Design review of a minibinder against a bacterial NUDIX domain-containing protein

The starting design was an 86-residue minibinder that laid its second helix and second strand against a bacterial NUDIX domain-containing protein. All structures and binding effects described here were predicted by computation, and none was measured in a laboratory.

Target sequence: MLRPIDIIDKHNRPTGEKSDPNDANLRGLWHRGAHVILFTPSGRILIQKRSHTAFRHPDKIDIGAGGFVDSGETPQRTAIREVFEETGILLSADDLIFLGTSKYNHRWRAGSIFKTSRSIVYTFAARLPKEDYKLAPQEDEVAWVGFIPLKSAWWLIRRHYIKSLGWLLPTYAYYRKALKQTAKFIRD

Starting binder sequence: MEINKELSKEELASHLKEYGVSESDINFTLSLMDLFEEEQKLAKTPQKDEYNAFYREGNIDVTIKFEVENGELKIKSLKIEKRKKK

Here is the predicted structure of the unmutated complex.
């Protein structure tokens, strides 16, 4: 079931229109997204492999978790909700560190059609209080979850075209910036 | 099922296959292990890194803990839990 989202202009201003994520991606409508980079006290970073049935970017690898900001939801609440849905980890608002926004404008082939995602992505880091979690991803969203050292996350970004891996965000620049920003808080 | 002693990749794959884990998920895990081994061999300094992975497939939950120490993979534990389906 797709929850409704608010449509914005390219300057992050609401237009008053609501849509669903599939329609927004078919029409290339601007909307808001949230993305969270999760780290443990020792600096291990959450990575995931998306389910084959995931709405966006099935079978792709992502660092962190995220999704569409639902109508009536703040990006912070979306961050908490998406992390729980995709990993089973429950965050509080105090766990989140806002890193900034980025424009995401990407076209991809989904079977026989093209889709265009145009979003202003709110990026967060999440400070996890523990090293180990009993993970419980929803099976129709995420197939695999793991925690890897920060340096291994850097290694994955640098080697993003290994045989079995495809990246959710095909731009090295986004992940590089997000990890660099997150790294500042790991030492604290 | 729970194993808390060192496993080979072959032993890990065998246990996962026995419990019905797909070849795709097994191969993904083994590929990450290979990639992280390569990372340490290229780093040329002594180090130990710890990793854990979880996946959920059907009614099976799998937890794996492994290390790469001085360029050598060590699979430390495997836990496979069955959930009741509804």
């Amino acid at each position: 079931m797709l929850r409704p989202i608010d449509i914005i202009d390219k300057h992050n201003r609401p237009t008053g229109e609501k849509s669903d994520p599939n329609d927004a991606n078919l029409r290339g409508l601007w909307h808001r997204g949230a993305h969270v980079i999760l780290f443990t006290p020792s600096g291990r970073i959450l990575i995931q492999k998306r389910s084959h049935t995931a709405f966006r970017h099935p079978d792709k690898i992502d660092i962190g978790a995220g999704g569409f900001v639902d109508s009536g939801e703040t990006p912070q609440r979306t961050a908490i909700r998406e992390v729980f849905e995709e990993t089973g980890i429950l965050l509080s608002a105090d766990d989140l560190i806002f890193l900034g926004t980025s424009k995401y404008n990407h076209r991809w082939r989904a079977g026989s059609i093209f889709k265009t995602s145009r979003s202003i992505v709110y990026t967060f880091a999440a400070r996890l209080p523990k090293e180990d979690y009993k993970l419980a991803p929803q099976e129709d969203e995420v197939a695999w979850v793991g925690f890897i050292p920060l340096k291994s996350a850097w290694w994955l970004i640098r080697r993003h075209y290994i045989k079995s891996l495809g990246w959710l965000l095909p731009t090295y620049a986004y992940y590089r910036k997000a990890l660099k920003q997150t790294a500042k808080f790991i030492r604290d | 099922m729970e194993i808390n002693k060192e496993l080979s990749k072959e032993e890990l794959a065998s246990h996962l296959k026995e419990y019905g884990v797909s070849e795709s998920d097994i191969n993904f895990t083994l590929s990450l292990m290979d990639l992280f081994e390569e990372e340490q061999k290229l780093a040329k300094t002594p180090q130990k890194d710890e990793y854990n992975a979880f996946y959920r497939e059907g009614n099976i939950d799998v937890t794996i803990k492994f290390e790469v120490e001085n360029g050598e993979l060590k699979i430390k534990s495997l836990k496979i839990e069955k959930r009741k389906k509804k």

The binder's strand paired with a target strand, with backbone hydrogen bonds from binder N52 to target F147 and from binder F54 to target V145. Target W144 lay against F28 and L32 of the binder's helix and A53 and Y55 of its strand. Farther along, binder L35, F36, E38, E39 and L42 met the target helix carrying K151, S152, W155 and L156. Each round was compared with the baseline, meaning the best design up to that point.

Round 1. Changing A to K at position 53, in the binder's strand, was expected to hurt badly. The alanine had rested against target W144, and with lysine no reliable bound arrangement emerged. A long, charged side chain probably could not be accommodated in this tight, nonpolar spot. The starting design remained the baseline.

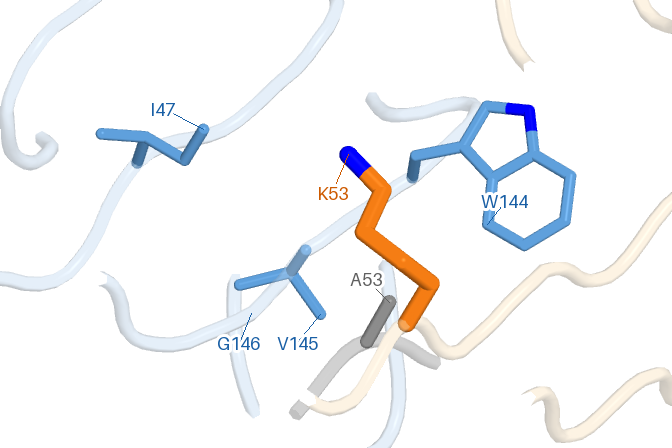
The change from A to K at binder position 53, with the old side chain in gray, the new one in orange, and target I47, W144, V145 and G146 in blue. Each close-up shows one of several predicted models, with close polar atoms joined by dashes; the text follows the consensus of the predictions, so the two can differ.

Round 2. The calculation strongly disfavored L to W at position 32, in the binder's helix. Leucine had lain against target W144, whereas the tryptophan variant could not be placed on the target with confidence. The much larger ring may have crowded the space between the two proteins. Leucine stayed.

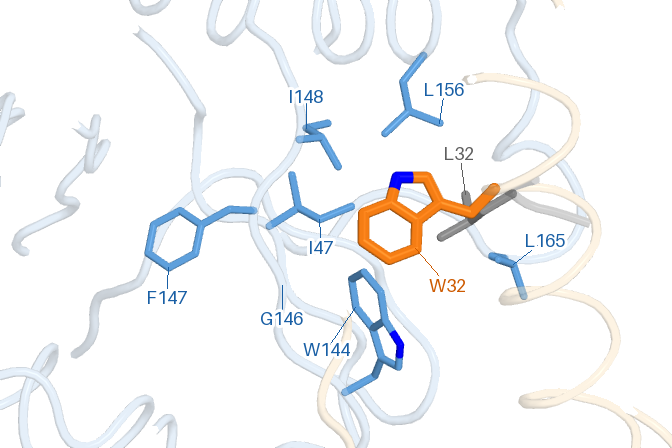
L to W at binder position 32, shown with target I47, W144, I148 and L156.

Round 3. Three strand changes, E to Y at position 50, Y to V at position 51 and F to L at position 54, were together expected to hurt severely. Binder Y50 gained a backbone hydrogen bond to target R44, and L54 kept the contacts of the phenylalanine. V51 still touched target I148 but gave up the tyrosine's contact with P149 and its hydrogen bond to S152. Binder R56 gained contacts with target P137 and A143, while the salt bridge from binder D49 to target K151 and the helix's contacts through L35 and F36 were lost or reduced. Shortening position 51 was a plausible cause, but no change was isolated, and the set was dropped.

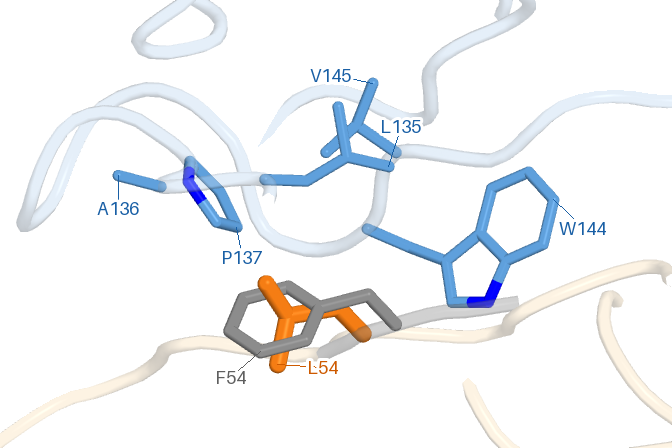
F to L at binder position 54, shown with target L135, P137, W144 and V145.

Round 4. F to G at position 28, in the helix, was heavily disfavored. The phenyl ring had nestled among target K49, I61, W144 and L165, and without it the model found no trustworthy complex. Glycine likely left that pocket empty, and it also tends to destabilize helices. The baseline kept its phenylalanine.

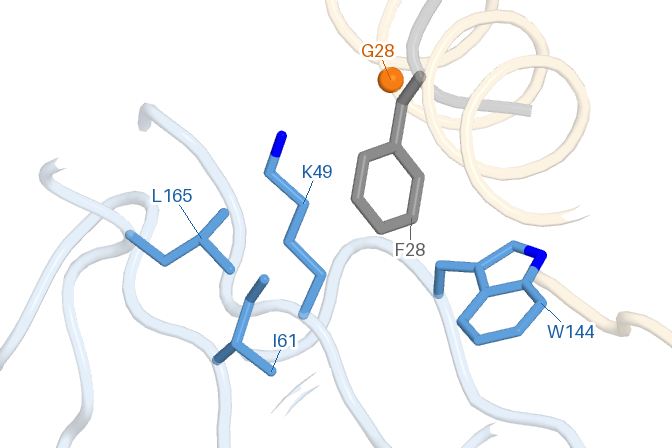
F to G at binder position 28, shown with target K49, I61, W144 and L165.

Round 5. The calculation favored E to K at position 50, in the strand. The glutamate had only grazed target R44 and P149, and the lysine was similarly distant from those two and from F147. These contacts did not explain the gain, and a charge reversal beside an arginine would not obviously help. The K50 design became the baseline.

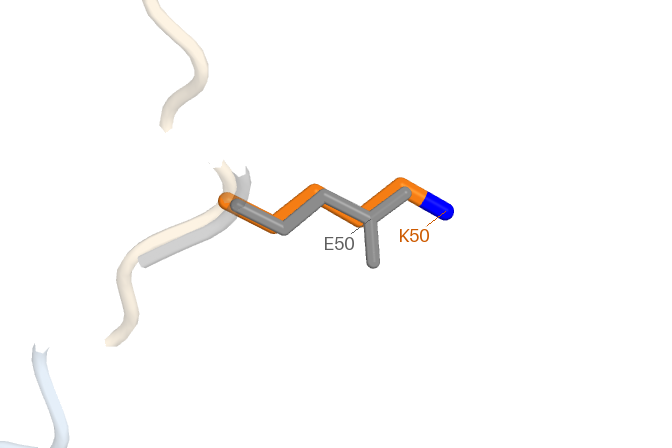
E to K at binder position 50, with no target residue near enough to be drawn.

Round 6. F to N at position 28, F to H at position 54 and R to H at position 56 were jointly expected to do great harm. No dependable bound structure was obtained. Previously, binder F28 had filled its pocket beside target W144, F54 had covered target L135 and P137, and R56 had touched target A136. A small polar residue at position 28 could have been enough, given round 4, but the histidines may have contributed. None of the three was kept.

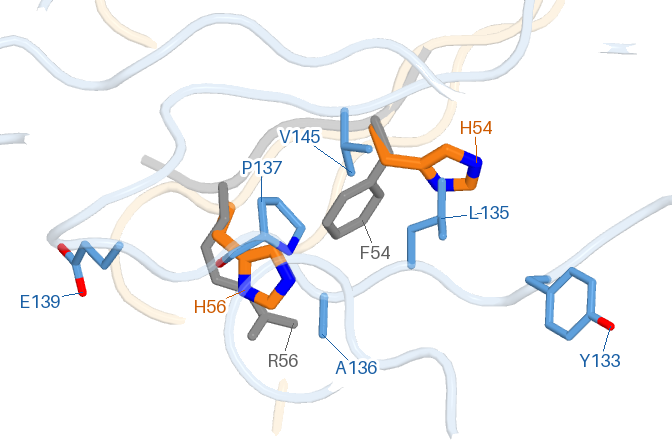
F to H at binder position 54 and R to H at position 56, shown with target L135, A136, P137, E139 and V145.

Round 7. D to E at position 25, in the helix, was expected to help. The aspartate had formed a salt bridge with target K49 in the starting model, but in the current baseline it merely brushed target A143. Glutamate made that bridge, presumably because its extra methylene group eased the reach. Binder R56 also exchanged its contact with target A136 for a backbone hydrogen bond with A143, extending the strand pairing. E25 was carried forward.

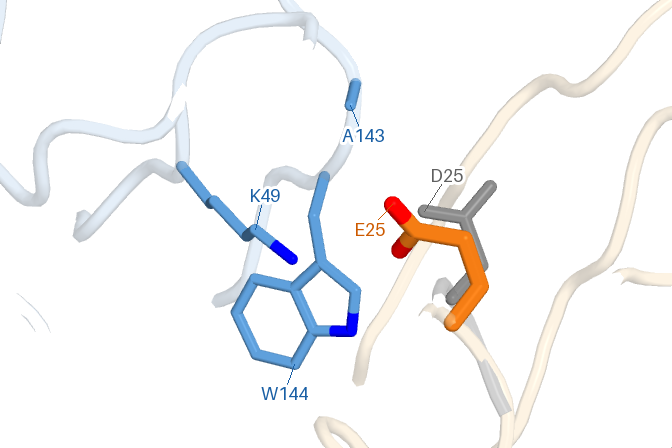
D to E at binder position 25, shown with target K49, A143 and W144.

Round 8. For F to L at position 28, the calculation was strongly unfavorable. Leucine still met target K49 and W144 but no longer reached I61 or L165. Hydrogen bonds from binder T29 to target W144 and from binder N52 to the backbone of target F147 also disappeared. Together with the glycine result, this suggested that the pocket needed the size and shape of the ring as well as its nonpolar character. The baseline did not change.

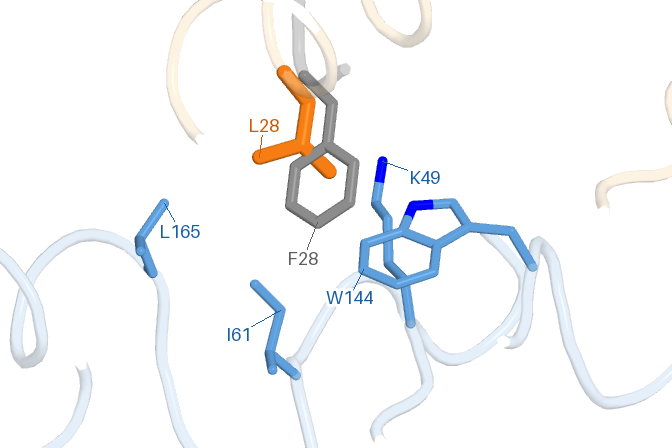
F to L at binder position 28, shown with target K49, I61, W144 and L165.

Round 9. F to V at position 54 was expected to make little difference. Valine, which suits strands, kept the contacts with target L135 and P137 and the backbone pairing with V145. Binder R56 came against target P137. The T29 and N52 hydrogen bonds lost in round 8 were lost here too, at no evident net cost, which pointed to pocket filling as the likelier problem in that round. The baseline retained F54.

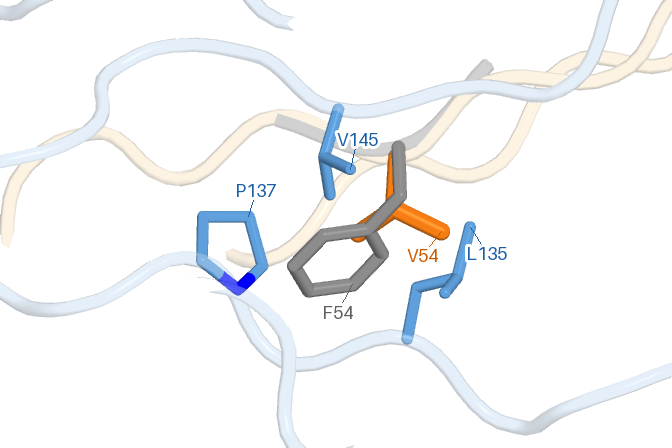
F to V at binder position 54, shown with target L135, P137 and V145.

Round 10. E to Q at position 39, F to V at position 54 and Y to L at position 55 were favored as a set. In the binder's helix, Q39 kept the glutamate's contacts with target S152 and W155, and it newly leaned on K151 and hydrogen-bonded to that residue's backbone. An amide can donate such a bond, which a carboxylate cannot. In the strand, V54 and L55 preserved their predecessors' contacts, with L55 against target W144. Binder R56 gained contact with target P137, N52 lost a hydrogen bond to the F147 backbone, and E25 came near the like-charged target D59. Valine alone had been neutral, so the gain probably involved Q39, L55 or the combination. All three entered the baseline.

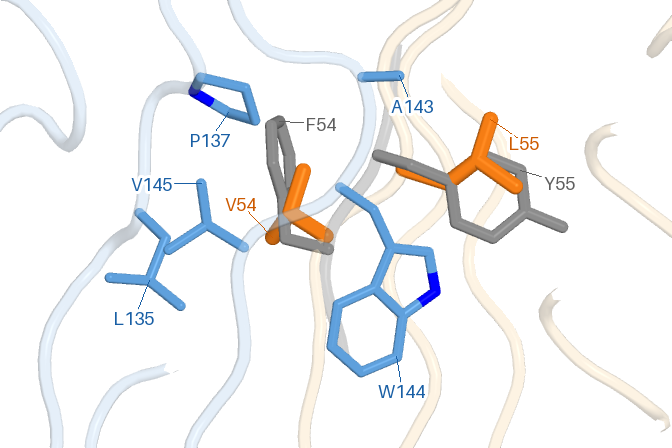
F to V at binder position 54 and Y to L at position 55, shown with target L135, P137, W144 and V145.

Round 11. A large setback was expected from R to L at position 56, in the strand. Leucine kept the contact with target P137 and the backbone pairing with A143, but lost the arginine's hydrogen bond to the P137 backbone. This loop, which also carries the acidic E139, seemed to suit a long hydrogen-bond donor better than a purely nonpolar side chain. Arginine was retained.

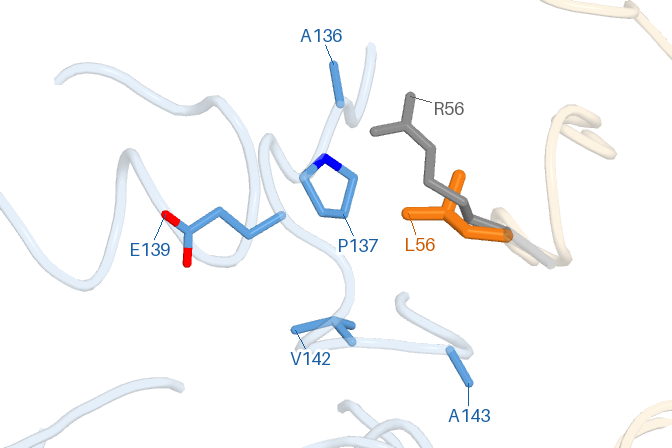
R to L at binder position 56, shown with target A136, P137, E139 and A143.

Round 12. The calculation sharply disfavored the combination of E to D at position 25, A to F at position 53 and R to K at position 56. Binder D25 kept the salt bridge with target K49 and was clear of D59. F53 reached beyond target W144 to I47, G146 and I148, while K56 touched target E139 but lacked the hydrogen bond to P137. Binder N52 lost its hydrogen bond to target R44 and its packing against F147, and T29 lost its bond to W144. The bulky ring may have pushed the strand out of position despite touching more of the target, though its effect was not isolated. The baseline stood.

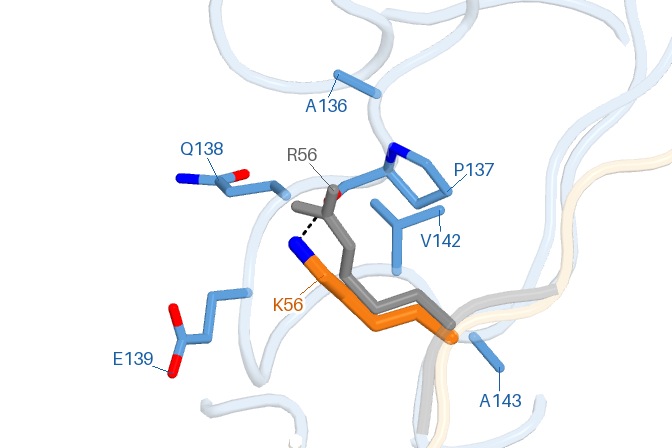
R to K at binder position 56, shown with target P137, Q138, E139 and A143.

Round 13. Q to N at position 39, R to K at position 56 and R to H at position 83 were together expected to hurt. The shorter N39 kept only target W155, losing its hold on K151 and S152. K56 again reached target E139 without the hydrogen bond to P137. In a binder loop, R83 had formed a salt bridge with E139, whereas H83 made no lasting contact. Each change removed a polar interaction, so the cost could not be assigned to any one, and all were discarded.

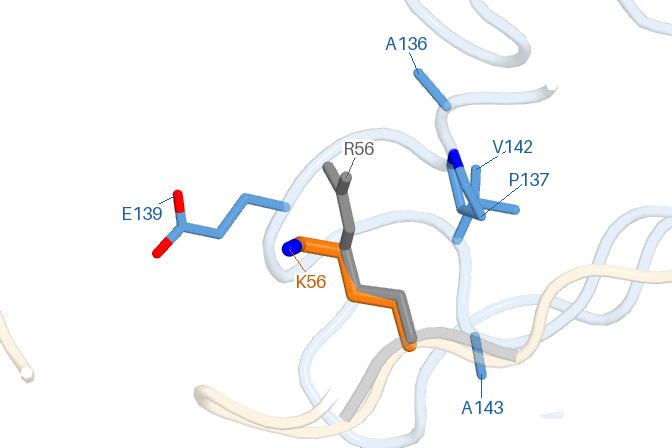
R to K at binder position 56, shown with target A136, P137, E139 and A143.

Round 14. L to W at position 32, now on the updated baseline, was disfavored, though less severely than in round 2. This time a complex was modelled, with the tryptophan touching target I47 and L156 as well as W144. However, binder T29 lost its hydrogen bond to W144, and Q39 no longer lay against target K151. As before, excess bulk was a plausible explanation, here perhaps by shifting the helix. L32 remained.

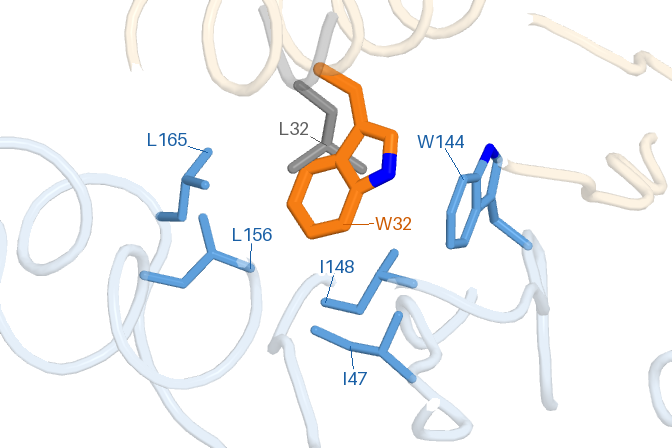
L to W at binder position 32, shown with target I47, W144, I148, L156 and L165.

Round 15. L to I at position 35, in the helix, was neither favored nor disfavored to any clear degree. Leucine had contacted target W155, L156 and R159, with a backbone hydrogen bond to W155. Isoleucine kept only L156 and picked up Y161, while binder E38 came away from W155. The position appeared to tolerate a different nonpolar fit of the same size, and the baseline kept leucine.

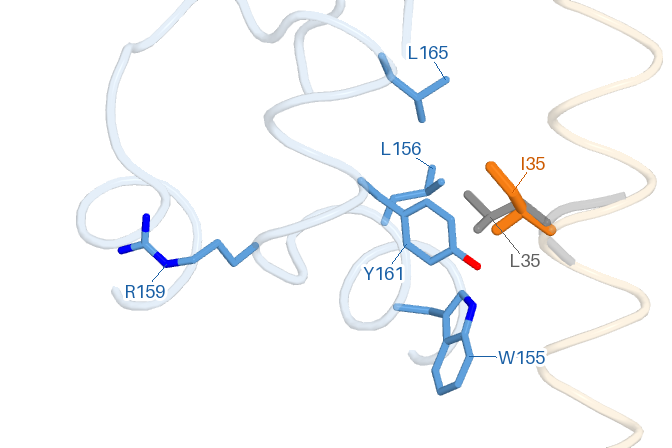
L to I at binder position 35, shown with target W155, L156, R159 and Y161.

The best design overall came from round 10. It carried D to E at position 25, E to Q at position 39, E to K at position 50, F to V at position 54 and Y to L at position 55. The calculation strongly favored it over the start and modelled its interface with confidence.

Final binder sequence: MEINKELSKEELASHLKEYGVSESEINFTLSLMDLFEEQQKLAKTPQKDKYNAVLREGNIDVTIKFEVENGELKIKSLKIEKRKKK

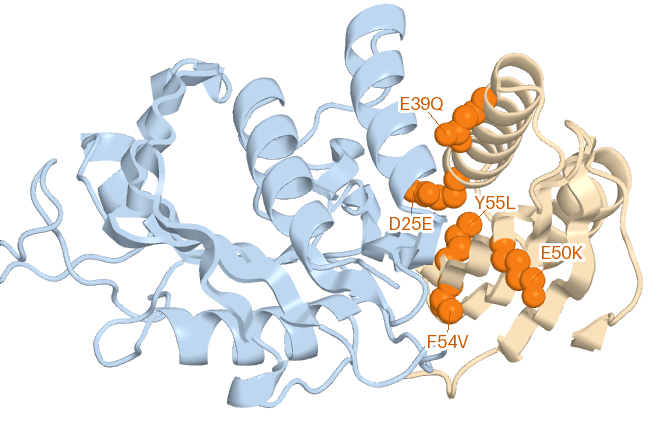
The whole final complex, with the target in pale blue, the binder in pale orange and the side chains that differ from the start as orange spheres.

The predictions favored a binder that paired its strand with target A143, V145 and F147 and fitted closely around target W144. That fit called for phenylalanine at binder position 28, a medium nonpolar residue such as leucine at 32 and a small one such as alanine at 53. Smaller residues at 28, tryptophan at 32 and lysine at 53 were the clearest things to avoid, and phenylalanine at 53 was suspect. Binder positions 54 and 55 did not need aromatic rings, and 35 accepted leucine or isoleucine.

Around that core, the predictions favored polar side chains with enough reach: glutamate at binder position 25 for target K49, and arginine at 56 for the backbone of target P137. Support for binder Q39 and Y51 at target S152, and for binder R83 at target E139, came only from combined changes. Lysine at binder position 50 was favored without a clear structural reason. Touching more of the target with a larger side chain brought no predicted benefit when the neighboring contacts suffered.